The target is a PRC-barrel domain-containing protein from Methanomassiliicoccales.

Target sequence: MMAENDYLIGKDVITKDAYKLGEIQDYSCETVSWSIIGLRVKSGSNVAPLLNIGSGKSMILLQPDDFTINDVVLLDDTIEEVRSKITADRSDYLSINSMIGMSVYASDGLLVGTIDSIEVDYSKWKLISMRVKLDKAAHQALGVKKILFGKKISGILMSQIDGIRDSVILSLDTDSIRDQMIIL

Starting minibinder sequence: MELNKDELNAEIIRIKKELKEEFRGMPLEEQIATMKKYAEQAEAQPGIYDMYIYLIYSVEKKLAQ

This is the structural model for those sequences.
């Protein structure tokens, strides 16, 4: 099931035994396969002792699973069972929220635009593609007509990122982006 | 044997051109079913697999309009 990156953001996570674990604020991914390794859940102080986590810690990294998803994320686990599904955080994991608004450059140096959203496979828990809000100057280079402002493209895959730090460098040059992109 | 990024990019462009011709006049539901079959065949090639997953999603959005 594919959806935008904000699909679960802001939803409460409820355990099988009716504890409110917390609110989903972000996803963390690794940058080799673009797998989501955890959901960042801001938990309350009332559940921290039950999770066997240190005093004062409120952010947990919950392993993805086949959740029941509606207005809330309903776990098939009791609060005690959740302990084994908390993943250790690592400095090399990337926040999806931090990617939104990053500049995207083609391999030949064209500023394509900024990341508008990430399209996620919520069955495999993997970032698949990005939607890019085009830079005004990029419209002509990409052959996009009748645009006064703010057109968006899709069809750029996460696997086509050559490098990511403060910005994104694609492995695609301008011509390749033009051939592959989908104007929205 | 893994494709490097240039080879992957060229392969994606080639496949999309072939799909465009194959799908000419084909109902959207049949396009989706065909791409699901191709995605299964490409599971060992993550970049190609992800391309099919995105394309399926793109056509599903058109079908829902």

All structures and binding effects described here are computed, and only experiments could confirm them.

## Mutant 1: Ser58 to Thr

With the starting design as the template, changing Ser58 to Thr in the binder's third helix leaves predicted binding about the same. Both side chains only graze the target's Ile182, so the added methyl group seems to find little to rest on.

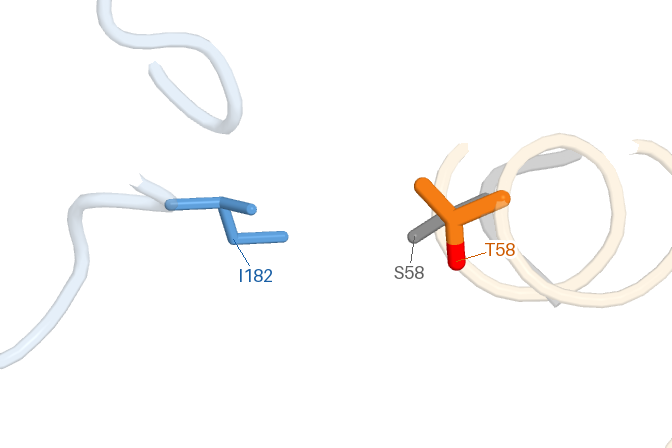
Ser58 to Thr near target Ile182, with the old side chain in gray, the new one in orange and target residues in blue. In every panel, a dashed line is a polar contact in that particular model; the text goes by what most predictions agree on, which may be fewer bonds.

## Mutant 2: Tyr57 to Leu

Mutating the neighboring Tyr57 to Leu gives a much poorer predicted binder. The tyrosine lies against two target strand residues, Met2 and Glu119, whereas leucine reaches only Met2. The binder's Ile53 also loses contact with Met2, although its Tyr54 picks up target Leu157. Leucine is probably too short to cover the surface that the ring spans.

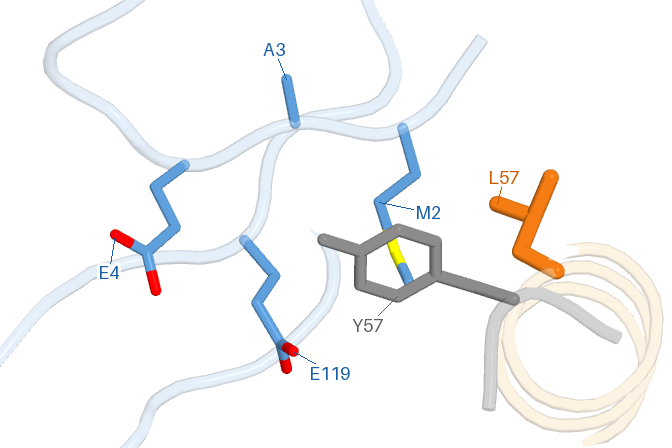
Tyr57 to Leu, shown with target Met2, Ala3, Glu4 and Glu119.

## Mutant 3: Ile53 to Tyr

Ile53 to Tyr, one turn earlier on helix 3, is computed to be unfavorable. Isoleucine nestles against the target's hydrophobic Met2 and Ile128, but tyrosine gives up Ile128 and merely brushes Met2 and Asp121. A large ring with a polar tip appears to fit poorly here, and a new contact between binder Tyr57 and target Ala3 does not compensate.

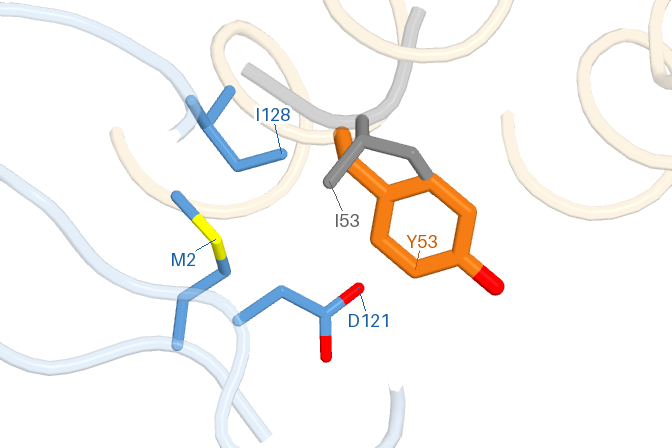
Ile53 to Tyr among target Met2, Asp121 and Ile128.

## Mutant 4: Ile53 to Phe

Replacing Ile53 with Phe is computed to be strongly unfavorable. Phenylalanine leans on target Met2 and Asp121 and, like tyrosine, misses Ile128. Since it has no hydroxyl, the shared problem is likely the size and shape of the ring. The contacts do not explain why phenylalanine fares worse than tyrosine.

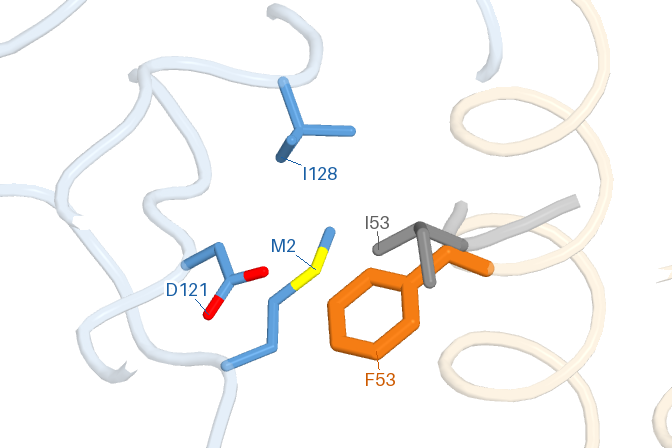
Ile53 to Phe among target Met2, Asp121 and Ile128.

## Mutant 5: Tyr57 to Val

The Tyr57 to Val mutant is a far poorer predicted binder than the template. Its bound arrangement cannot be modelled reliably, so its contacts are unknown. Valine is even shorter than leucine and plausibly cannot bridge target Met2 and Glu119 as tyrosine does.

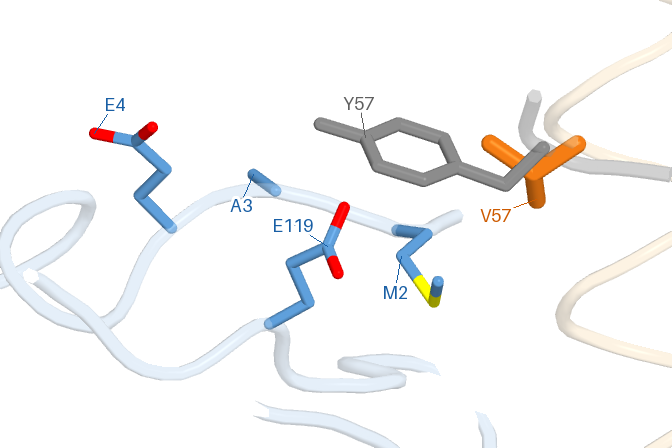
Tyr57 to Val, with target Met2, Ala3, Glu4 and Glu119 drawn.

## Mutant 6: Ile53 to Val

Ile53 to Val is computed to be neutral, and the template keeps its isoleucine. Valine is one carbon smaller but still meets both Met2 and Ile128 on the target. Set beside the two aromatic mutants, this suggests that the site suits a compact, branched aliphatic side chain.

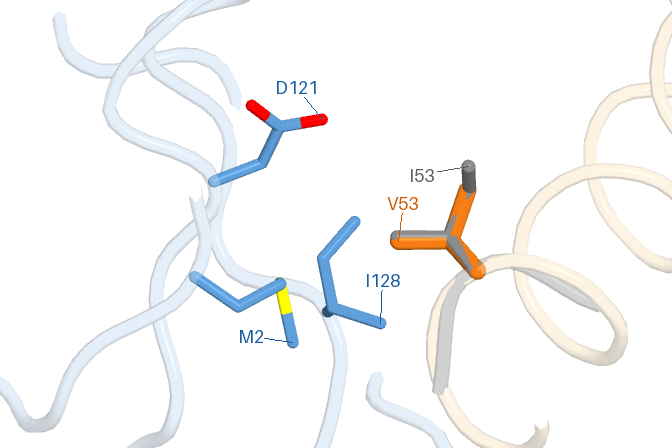
Ile53 to Val beside target Met2, Asp121 and Ile128.

## Mutant 7: Leu8 to Met

On the binder's first helix, Leu8 to Met makes no appreciable difference to predicted binding. Leucine only skims Ser159 in a target loop, and the more flexible methionine finds no lasting partner. Nearby, binder Lys5 trades its hydrogen bond to the Ser159 backbone for a salt bridge with target Asp162, perhaps an even exchange.

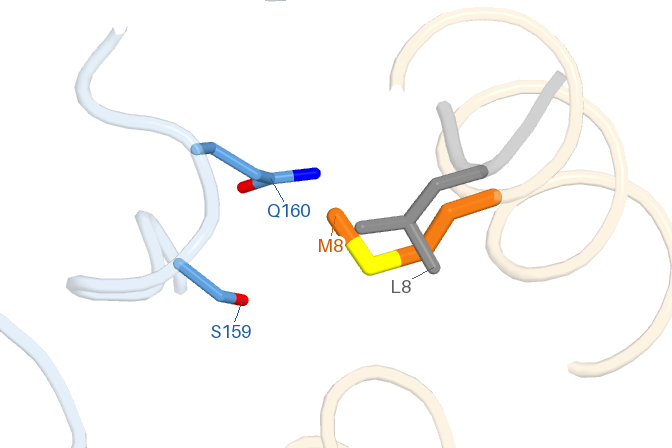
Leu8 to Met near target Ser159 and Gln160.

## Mutant 8: Asp6 to Ser

Changing Asp6 to Ser, also on helix 1, yields a comparable predicted binder. The aspartate has only a glancing contact with target Ser171, and serine has no persistent contact at all. The negative charge at this position apparently contributes little to the interface.

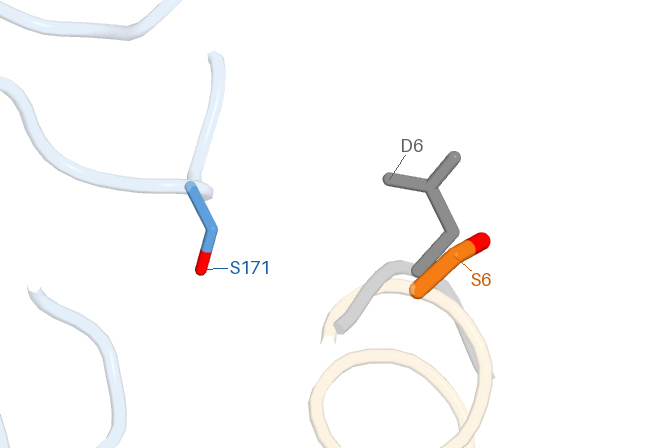
Asp6 to Ser near target Ser171.

## Mutant 9: Asp50 to Phe

A much poorer predicted binder results from Asp50 to Phe on helix 3. The aspartate forms a salt bridge with target Lys126 and rests against Ile128. No dependable model of the mutant complex emerges, but phenylalanine cannot pair with the lysine's charge in the same way, and its bulk may add to the cost.

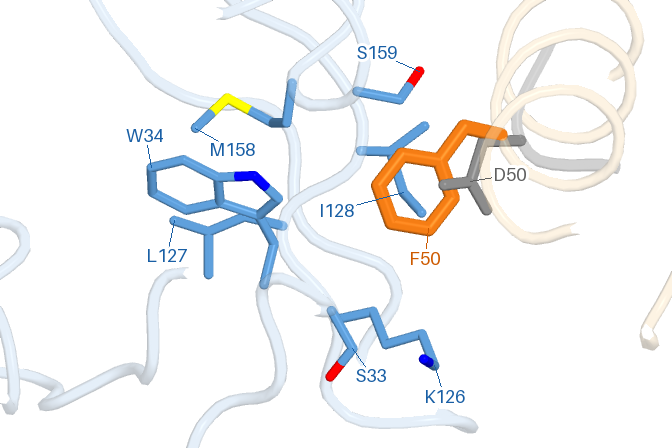
Asp50 to Phe, with target residues including Lys126, Leu127 and Ile128.

## Mutant 10: Lys5 to Met

Predicted binding is essentially unchanged by Lys5 to Met on helix 1. Lysine donates hydrogen bonds to the target backbone at Ser159 and Ile161 and touches Ser171. Methionine forfeits those bonds but lies along target Gln160, Asp162 and Ser171. The added packing may offset the lost bonds, which often bring little net benefit where water competes for the same partners.

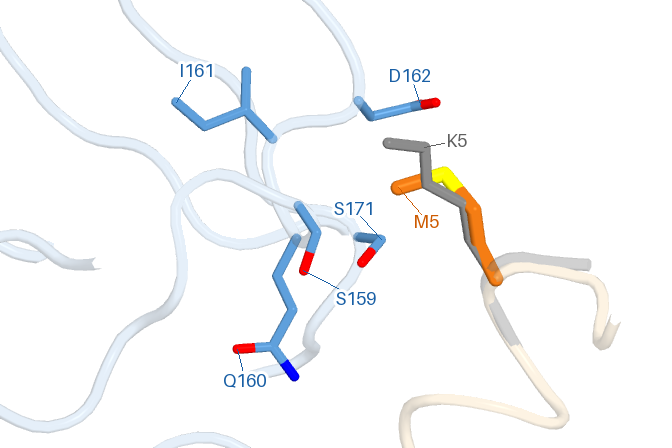
Lys5 to Met alongside target Ser159, Gln160, Ile161, Asp162 and Ser171.

## Mutant 11: Asn9 to Trp

Asn9 to Trp, a turn further along helix 1, is computed to be highly unfavorable. Asparagine hydrogen bonds to target Gln160 and to both the side chain and backbone of Ser171, while touching Leu172. Tryptophan keeps Leu172, reaches target Gln180 and bonds to Ser176, but the original network disappears. Binder Ile12 also loses its contact with Gln180. A small amide that both donates and accepts hydrogen bonds seems much better matched to these polar loops than a bulky indole.

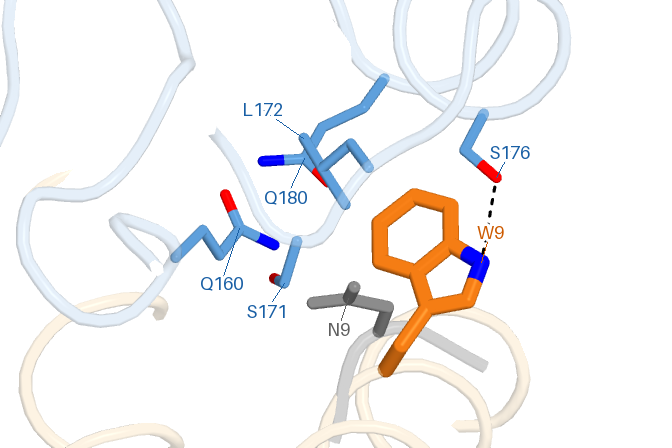
Asn9 to Trp among target Gln160, Ser171, Leu172, Ser176 and Gln180.

## Mutant 12: Ser58 to Ala

Back on helix 3, Ser58 to Ala is neither a better nor a poorer predicted binder. The faint contact with target Ile182 goes away at no evident cost. With serine, threonine and alanine all behaving alike, this position looks peripheral, at least for small residues.

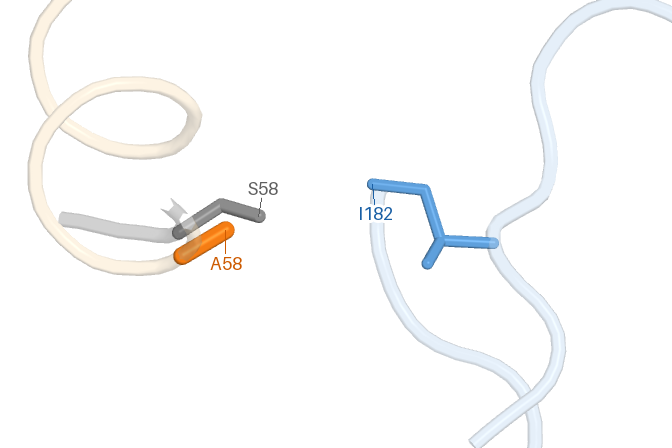
Ser58 to Ala near target Ile182.

## Mutant 13: Tyr57 to Met

Tyr57 to Met produces a poorer predicted binder, though the penalty is smaller than with leucine or valine. Methionine retains both target partners, Met2 and Glu119, and binder Glu43 gains a salt bridge with target Lys124. The series suggests that reach matters at this position and that tyrosine's broad, rigid ring offers something a flexible chain does not.

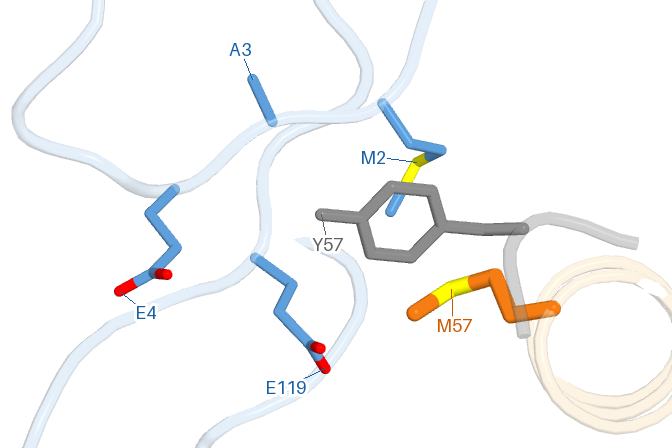
Tyr57 to Met, shown with target Met2, Ala3, Glu4 and Glu119.

## Mutant 14: Ile12 to Val

Ile12 to Val on helix 1 is computed to be favorable, and this mutant becomes the template. Both residues sit against Gln180 in a target helix, so the direct contact does not account for the gain. Elsewhere, binder Leu8 now settles onto target Ser159, and binder Met51 onto target Leu157. Removing one carbon may let both binder helices seat more closely.

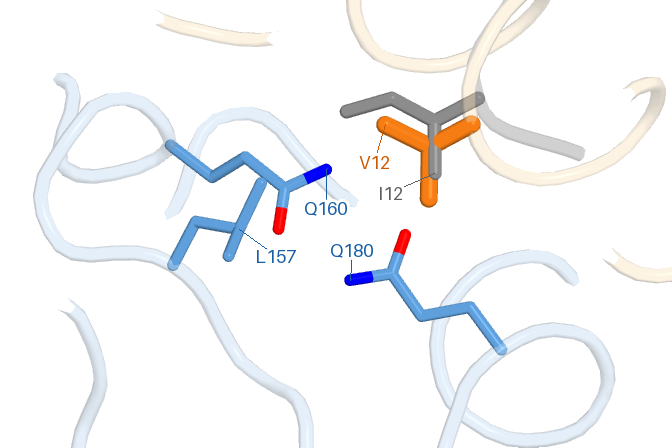
Ile12 to Val beside target Leu157, Gln160 and Gln180.

## Mutant 15: Leu8 to Val

On the Val12 template, Leu8 to Val makes a poorer predicted binder, so leucine stays. The shorter valine loses the contact with target Ser159, and binder Met51 parts from target Leu157. Binder Lys5 again switches from the Ser159 backbone to target Asp162. Both contacts that arrived with Val12 are thus undone, which probably explains the decline.

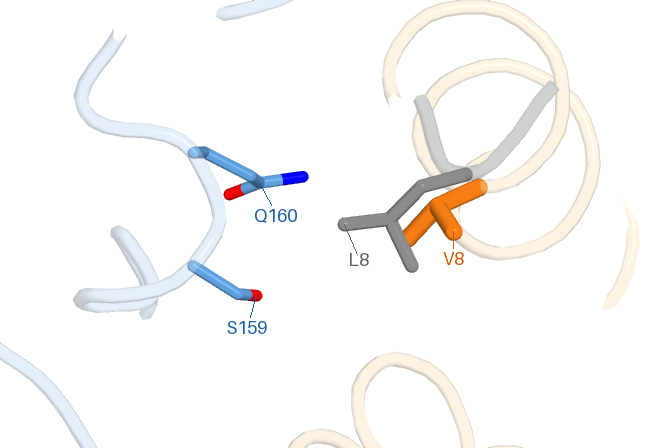
Leu8 to Val near target Ser159 and Gln160.

## Mutant 16: Tyr54 to Gln

Adding Tyr54 to Gln, on helix 3, to the Val12 template gives a better predicted binder, and the mutation is kept. Tyrosine contacts target Glu119, Ser129, Ser154, Gly155 and Ile182, with a hydrogen bond to Ser154. Glutamine stays against Ser129 and Gly155 and hydrogen bonds to Glu119 instead. On helix 1, binder Ile13, Lys17 and Leu19 gain contacts with target Gln180, Ile182 and Leu184, respectively. The slimmer amide may suit this polar strand surface while leaving room for the target's C-terminal segment to approach helix 1.

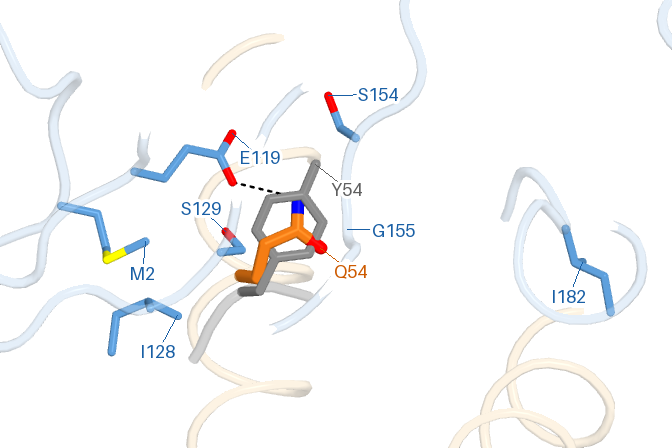
Tyr54 to Gln, with target residues including Glu119, Ser129, Ser154, Gly155 and Ile182.

## The resulting design

The best design carries Ile12 to Val and Tyr54 to Gln, and it is a much better predicted binder than the starting sequence.

Final sequence: MELNKDELNAEVIRIKKELKEEFRGMPLEEQIATMKKYAEQAEAQPGIYDMYIQLIYSVEKKLAQ

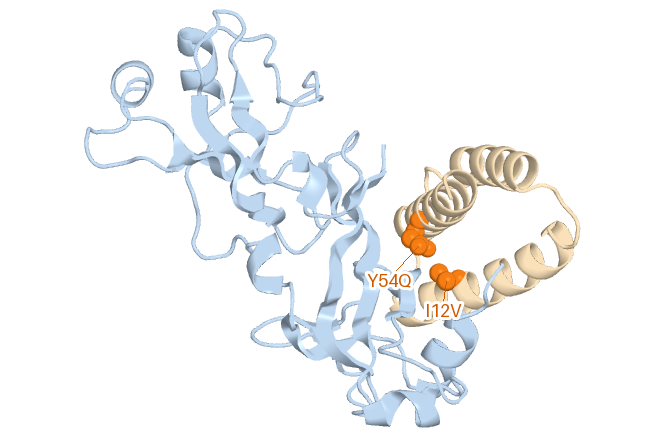
The final complex, with the target in pale blue, the binder in pale orange and the side chains that differ from the start as orange spheres.

## What this target wants from a binder

The final interface is confidently modelled and rests on two binder helices. On helix 1, the predictions favor a small amide at Asn9 to bond with target Gln160 and Ser171, a compact Val12 against Gln180, and leucine over valine at position 8, facing Ser159. Binder Ile13 and Lys16 engage the target helix around Gln180, while Lys17, Leu19 and Lys20 extend the contact to target Ile182 and Leu184, though alternatives at these binder positions are untested.

On helix 3, the predictions favor an acidic Asp50 opposite target Lys126, isoleucine or valine at position 53 beside Met2, a polar Gln54 bonding to Glu119, and an aromatic Tyr57 spanning Met2 and Glu119. In the final model, Tyr57 also hydrogen bonds to target Glu4, binder Lys61 forms salt bridges with Glu4 and Glu119, and binder Met51 rests on target Leu157.

Binder positions 5, 6 and 58 tolerate the substitutions tried. The predictions argue against aromatic rings at positions 9, 50 and 53, and against replacing the ring at position 57 with an aliphatic side chain.